The target is the addiction module antidote protein from Brevundimonas: MATKTYPFDVVDFFKDDEDIAGYLEEMLAIDDPKVTARAVATIERAKNLPEDPSLDFAGRLNRAVHALGLRLAAVPVESRAA

The starting binder is a helical miniprotein of 83 residues: SAFTQVKALIKELEKGPNDQIVKAIFLLLPFLSKSELEQILARIIELISQARADDKAEPKIKEKYIEQLEIIKALVKINLRRH

Structure prediction before any mutation:
Amino acid sequence: MATKTYPFDVVDFFKDDEDIAGYLEEMLAIDDPKVTARAVATIERAKNLPEDPSLDFAGRLNRAVHALGLRLAAVPVESRAA
Amino acid sequence: SAFTQVKALIKELEKGPNDQIVKAIFLLLPFLSKSELEQILARIIELISQARADDKAEPKIKEKYIEQLEIIKALVKINLRRH
């Protein structure tokens, strides 16, 4: 590997919106609010969504999901990957 | 090979959380085959289970280690979907 690296950002790994959606799914499955908050910020960066102070966290999450061409849904927890 | 390097990096990560090791793993994942990614996924799942069961580890170190393993798991799954 190269001896000098730029700061790593997981956003640089995503090839398309399906990757971003898959990442969000896995981060949400961890069921930790701090992890969820970082994941939403990651999607906002990946999709170049401007800061909007009028949105609370739920609004930010919904906007991020809509930017991926998706909508939020509730699924049984037993469908969560191990 | 990339697979051998990822396995070695995971062994080093078992010694404790390390952001540079995680970054190195991320850079190598695109070069792994589907079968190799499936083997890494199984190992990561096993390590998460072992870490959660480890009552002797320092709590903050354990939490950070599990967080890193969960992120690696997510990225392995993303790479698998591409195959």

The site on the target has a hydrophobic patch built from Phe8, Val10, Phe13 and Phe14, followed by Lys15 and an acidic helical stretch carrying Glu18, Asp19 and Glu26. Further along, Met27, Ile30 and Val35 offer more nonpolar surface near the charged Asp32, Lys34 and Arg38. The binder meets this site mainly with helices 2 and 4. Every structure and binding effect described here is computed, not measured.

Each design makes a substitution in the parent sequence, meaning the best one found so far.

## Design 1: p.Arg82Asp

Binder Arg82, near the end of helix 4, forms a salt bridge with target Asp19 and a hydrogen bond to the backbone of target Phe13. It also lies against the target's Lys15, although both are positive. With p.Arg82Asp reversing that charge, the predicted binding is far looser than the parent sequence's.

The binder can no longer be placed reliably on the target, so there are no new contacts to read. A plausible cause is repulsion between the new carboxylate and Asp19. The parent keeps Arg82.

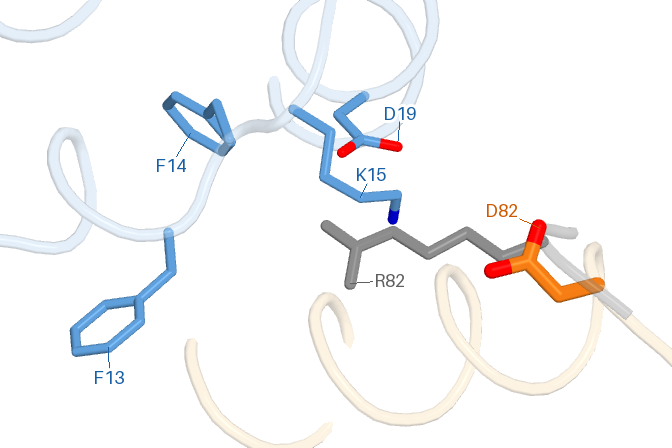
The p.Arg82Asp site, with the old side chain in gray, the new one in orange, and target Phe13, Phe14, Lys15 and Asp19 in blue. Each close-up shows one of several predicted models, with close polar atoms joined by dashes; the text counts only contacts that most of the models share.

## Design 2: p.Leu75Phe

Leu75, on binder helix 4, rests against target Val10 and Phe13, and p.Leu75Phe puts a larger, aromatic side chain there. Against the parent sequence, the prediction is far better.

Phe75 keeps both neighbors and also reaches target Phe14. The ring probably fills this hydrophobic patch more completely than leucine, burying more surface among the target's own aromatic rings. The substitution is carried forward.

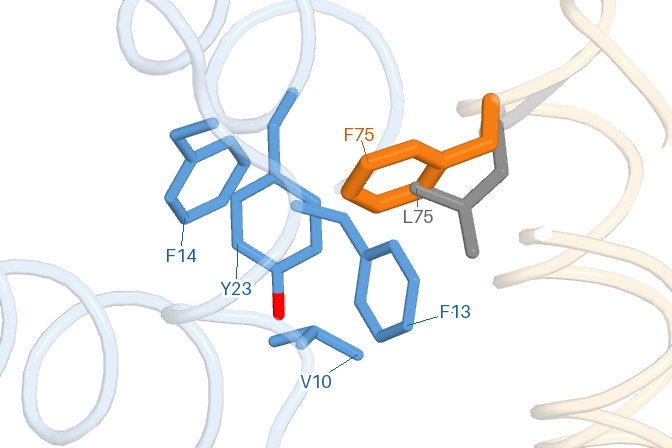
The p.Leu75Phe substitution with target Val10, Phe13, Phe14 and Tyr23.

## Design 3: p.Lys77Asn

Binder Lys77, also on helix 4, lies along target Glu26 and forms a salt bridge with it. The p.Lys77Asn substitution makes the side chain shorter and neutral. If tested, it should come out about level with the parent sequence.

Asn77 still touches Glu26, now with a hydrogen bond, while binder Lys73 picks up a salt bridge to the same glutamate. Binder Phe75 also gains contact with target Tyr23. The nearby lysine may be compensating for the lost charge. Lys77 stays.

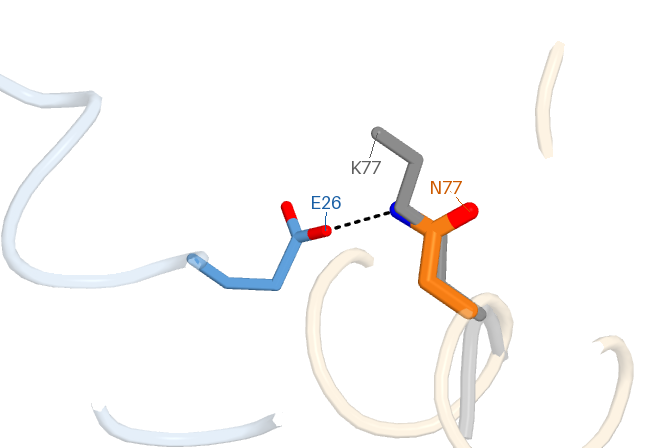
The p.Lys77Asn substitution beside target Glu26.

## Design 4: p.Leu27Lys

On binder helix 2, Leu27 touches target Phe13, and p.Leu27Lys brings a charge to this nonpolar contact. The model leaves the interface about as strong as in the parent sequence.

Lys27 still meets Phe13, and binder Lys23 now does too. Lysine's long hydrocarbon stem can probably stand in for leucine while its charged tip stays in water. The parent is unchanged.

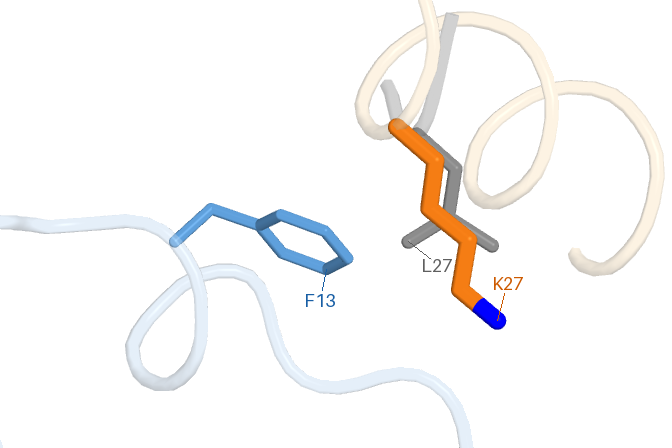
The p.Leu27Lys substitution beside target Phe13.

## Design 5: p.Ile78Tyr

Ile78, on binder helix 4, sits against target Asp19 and Tyr23. Here p.Ile78Tyr replaces its compact, branched side chain with a long aromatic one. Relative to the parent sequence, the computed association is much weaker.

No dependable bound arrangement emerges. The likely explanation is that tyrosine is too bulky for the space against the target helix, though there are no contacts to confirm a clash. Ile78 is retained.

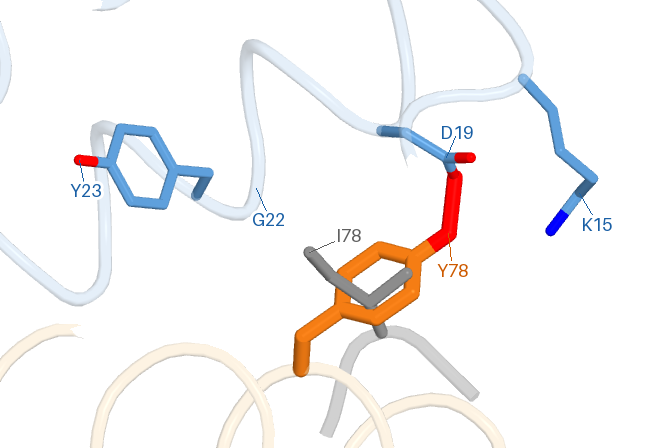
The p.Ile78Tyr substitution with target Lys15, Asp19, Gly22 and Tyr23.

## Design 6: p.Glu70Ser

Binder Glu70, on helix 4, leans on target Ile30, and p.Glu70Ser trades it for a small, neutral residue. The binder is predicted to hold tighter than the parent sequence.

Ser70 still touches Ile30, but the surrounding contacts shift. Binder Glu67 reaches target Val35, binder Ile71 meets target Met27, and binder Glu63 comes near the like-charged target Asp32. Binder Lys77 and Ile78 lose their close packing with target Glu26 and Tyr23, respectively. Removing a carboxylate from beside a hydrophobic residue, on an already acidic target, may let this part of helix 4 settle closer. Ser70 joins the parent sequence.

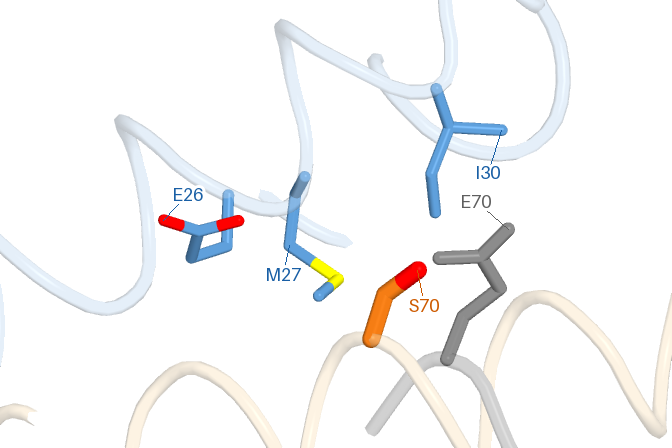
The p.Glu70Ser substitution with target Glu26, Met27 and Ile30.

## Design 7: p.Glu67Ser

One helical turn away, binder Glu67 contacts target Val35 and forms a salt bridge with target Arg38. The p.Glu67Ser substitution applies the same exchange here. In a test, it would be expected to fall behind the parent sequence.

Ser67 only grazes target Ile30 and Arg38. It seems too small and polar to replace either the charge pairing or the nonpolar contact. Glu67 stays.

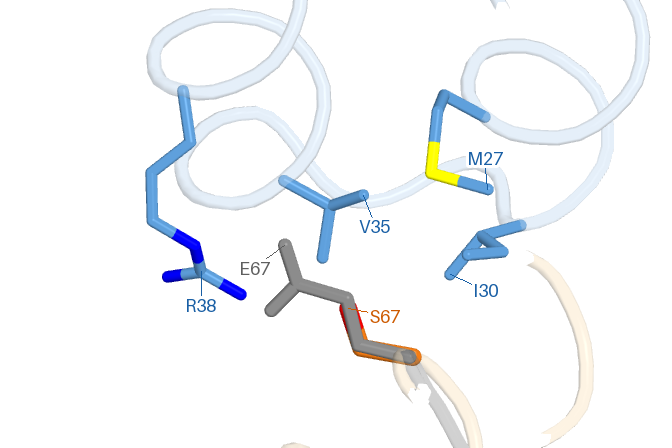
The p.Glu67Ser substitution with target Met27, Ile30, Val35 and Arg38.

## Design 8: p.Leu27Ile

Back on helix 2, p.Leu27Ile moves the branch point of binder Leu27, which lies against target Phe13. The computed result is roughly equivalent to the parent sequence.

Ile27 makes the same contact. As with lysine, some hydrocarbon next to the ring appears to be enough, and its exact shape matters little. The parent keeps leucine.

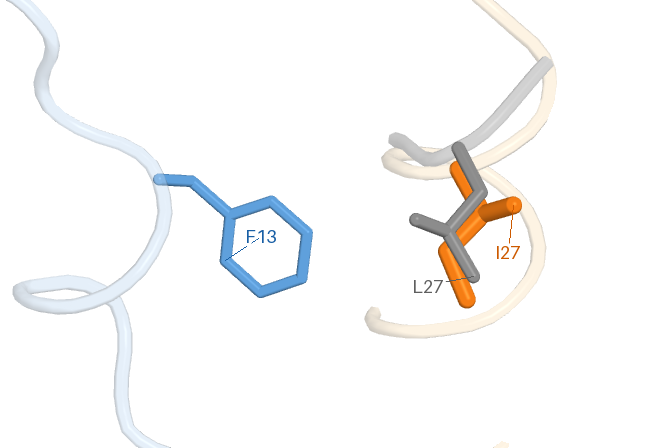
The p.Leu27Ile substitution beside target Phe13.

## Design 9: p.Ile78Leu

In the current parent, binder Ile78 rests on target Asp19. The p.Ile78Leu substitution preserves its size and hydrophobicity while changing its branching. According to the model, this weakens the interface.

Leu78 still touches Asp19, and binder Lys23 gains contact with target Phe13, so the contacts alone do not explain the loss. Taken with the tyrosine result, it suggests a close fit that suits isoleucine's particular shape. Ile78 remains.

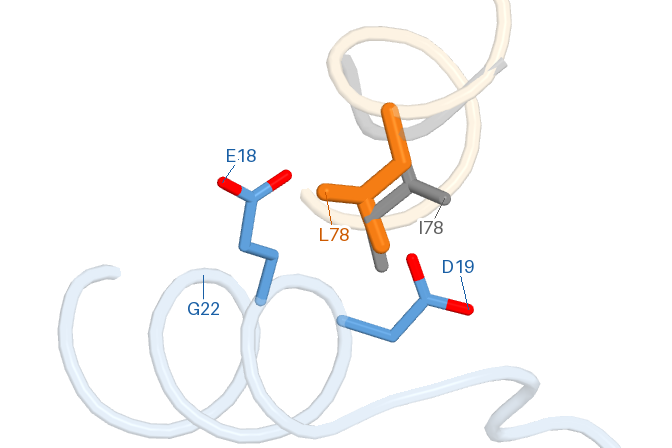
The p.Ile78Leu substitution with target Glu18, Asp19 and Gly22.

## Design 10: p.Arg82Ser

Binder Arg82 still pairs with target Asp19 and lies against the positive target Lys15. With p.Arg82Ser it becomes short and uncharged. Relative to the parent sequence, the predicted association is essentially unaltered.

Ser82 makes no lasting contact with the target. Losing the attraction to Asp19 may be offset by losing the repulsion from Lys15. Although the parent has since changed, this suggests that aspartate's earlier penalty comes more from its negative charge than from the missing arginine. Arg82 is kept.

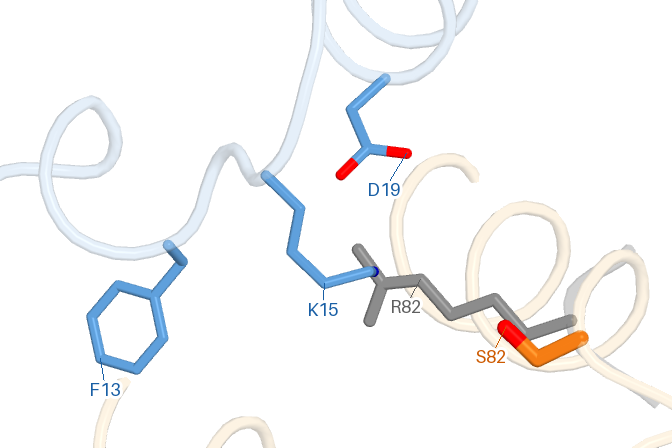
The p.Arg82Ser substitution with target Phe13, Lys15 and Asp19.

## Design 11: p.Phe26Leu

Phe26, on binder helix 2, nestles against target Phe8 and Phe13, and p.Phe26Leu swaps its ring for a smaller aliphatic group. Modelled binding is tighter than with the parent sequence.

Leu26 keeps both aromatic partners. Elsewhere, binder Lys23 gains contact with target Phe13, and binder Glu63 forms a salt bridge with target Arg38. Leucine may fit the target's rings more comfortably, allowing a small adjustment across the interface. The substitution is carried forward.

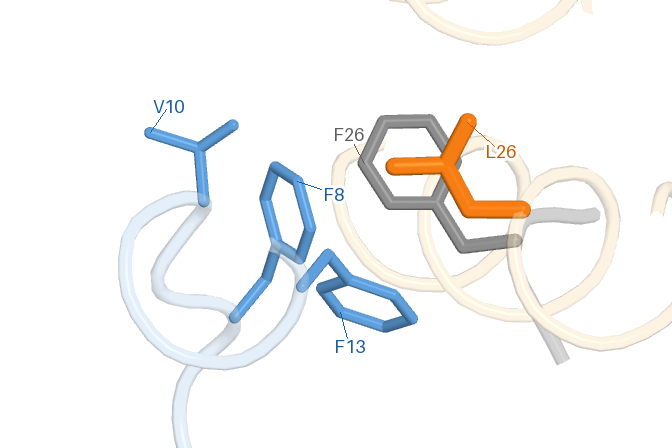
The p.Phe26Leu substitution with target Phe8, Val10 and Phe13.

## Design 12: p.Arg52Gln

From binder helix 3, Arg52 hydrogen-bonds to the backbone of target Ala29 and Ile30. The p.Arg52Gln substitution leaves a shorter, neutral polar side chain. If tested, it is expected to finish about even with the parent sequence.

Gln52 has no consistent contact with the target, while binder Glu63 gains a salt bridge to target Lys34. Either the backbone bonds contribute little or the new pairing makes up for them. Arg52 stays.

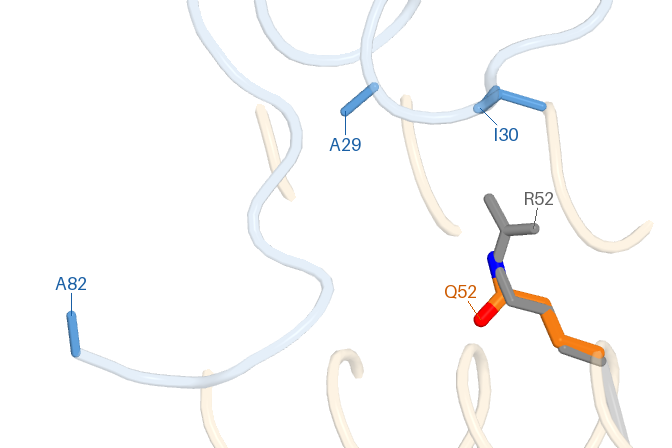
The p.Arg52Gln substitution with target Ala29, Ile30 and Ala82.

## Design 13: p.Arg82Lys

The p.Arg82Lys substitution keeps a positive charge where binder Arg82 bridges to target Asp19 and touches target Lys15. The model puts the interface at about the strength of the parent sequence's.

Lys82 retains the salt bridge and remains near Lys15, though no longer resting on it. Binder Arg81 loses its own bridge to Asp19. Together with serine and aspartate, this points to a tolerant position where the main hazard is negative charge. The parent is unchanged.

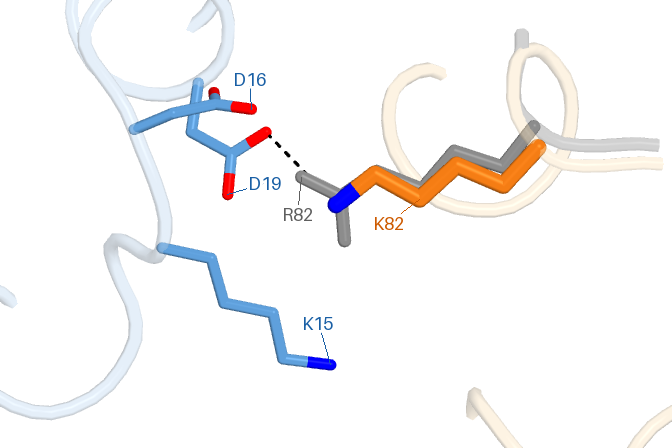
The p.Arg82Lys substitution with target Lys15, Asp16 and Asp19.

## Design 14: p.Glu67Pro

Binder Glu67 touches target Val35 and pairs with target Arg38, and p.Glu67Pro replaces it with a rigid, nonpolar ring. Compared with the parent sequence, the prediction is much the same.

Pro67 sits against target Ile30 instead. Binder Glu63 loses its bridge to Arg38 but also moves clear of the like-charged target Asp32. Proline often disrupts helices, but may be tolerated this early in helix 4. Its hydrophobic contact probably supplies compensation that serine cannot. Glu67 is retained.

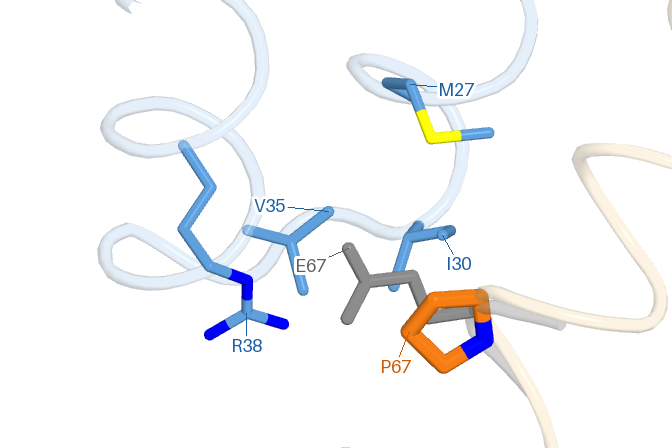
The p.Glu67Pro substitution with target Met27, Ile30, Val35 and Arg38.

## Design 15: p.Ile48Lys

Ile48, on binder helix 3, has no regular partner on the target, and p.Ile48Lys gives it extra length and a positive charge. The computed association hardly differs from that of the parent sequence.

Lys48 only brushes target Glu26. The charges are complementary, but such a glancing approach probably adds little. Ile48 stays.

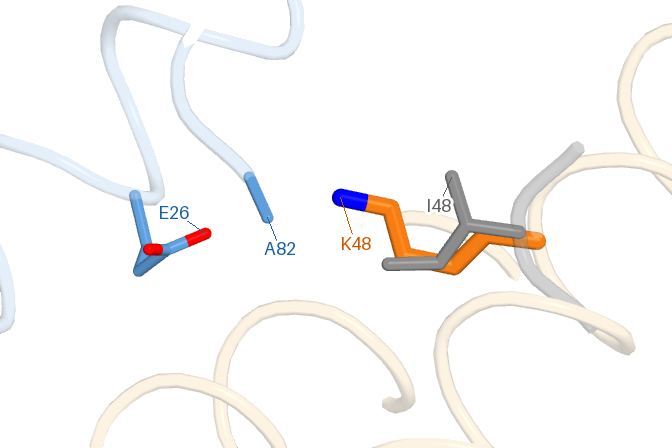
The p.Ile48Lys substitution with target Glu26 and Ala82.

## Design 16: p.Leu27Lys

Binder Leu27 still contacts target Phe13, and p.Leu27Lys now enters a parent that also carries Leu26 and Ser70. Predicted binding is on par with the parent sequence.

Lys27 again keeps the Phe13 contact, while binder Glu63 switches its salt bridge from target Arg38 to Lys34. The position's tolerance appears to survive the change next door. Leu27 is kept.

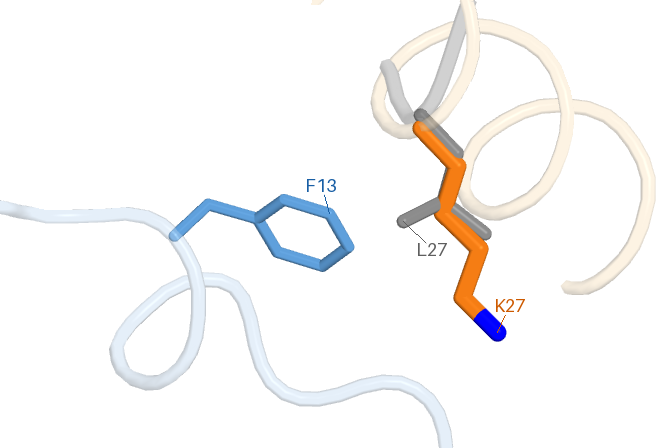
The p.Leu27Lys substitution next to target Phe13.

## What the target favors

The best design of the series combines p.Phe26Leu + p.Glu70Ser + p.Leu75Phe and is predicted to bind far better than the start.

Its sequence is: SAFTQVKALIKELEKGPNDQIVKAILLLLPFLSKSELEQILARIIELISQARADDKAEPKIKEKYIEQLSIIKAFVKINLRRH

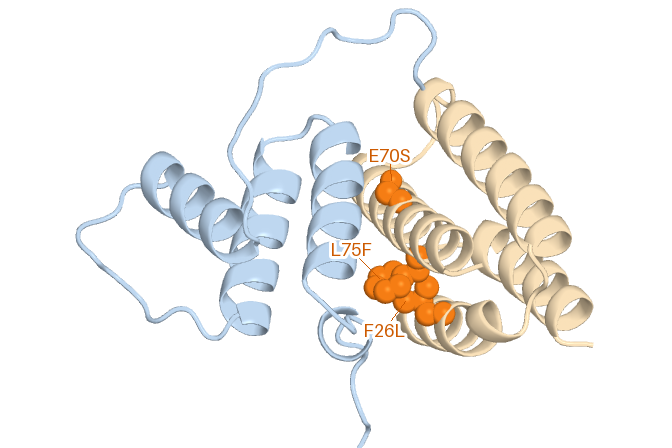
The whole final complex, with the target in pale blue, the binder in pale orange, and the side chains that differ from the start as orange spheres.

The predictions favor a binder that covers the target's aromatic patch with hydrophobic side chains sized for each spot. The largest gain comes from phenylalanine at binder position 75, against target Val10, Phe13 and Phe14. At position 26, facing target Phe8 and Phe13, the smaller leucine is preferred, while position 27 accepts leucine, isoleucine or lysine.

Along the rest of helix 4, they favor isoleucine at 78 and a small, neutral serine at 70, beside target Ile30. Position 67 seems to need a substantial contact, either glutamate pairing with target Arg38 or proline resting on Ile30. Binder Lys73, Lys77, Arg81 and Arg82 complement the target's acidic Glu18, Asp19 and Glu26, although the charge at 77 or 82 can be removed singly at little predicted cost, as can the backbone bonds from binder Arg52.

The choices the predictions count against are aspartate at 82 near target Asp19, bulky tyrosine or even the similar leucine at 78, and serine at 67, which leaves that position almost out of touch with the target.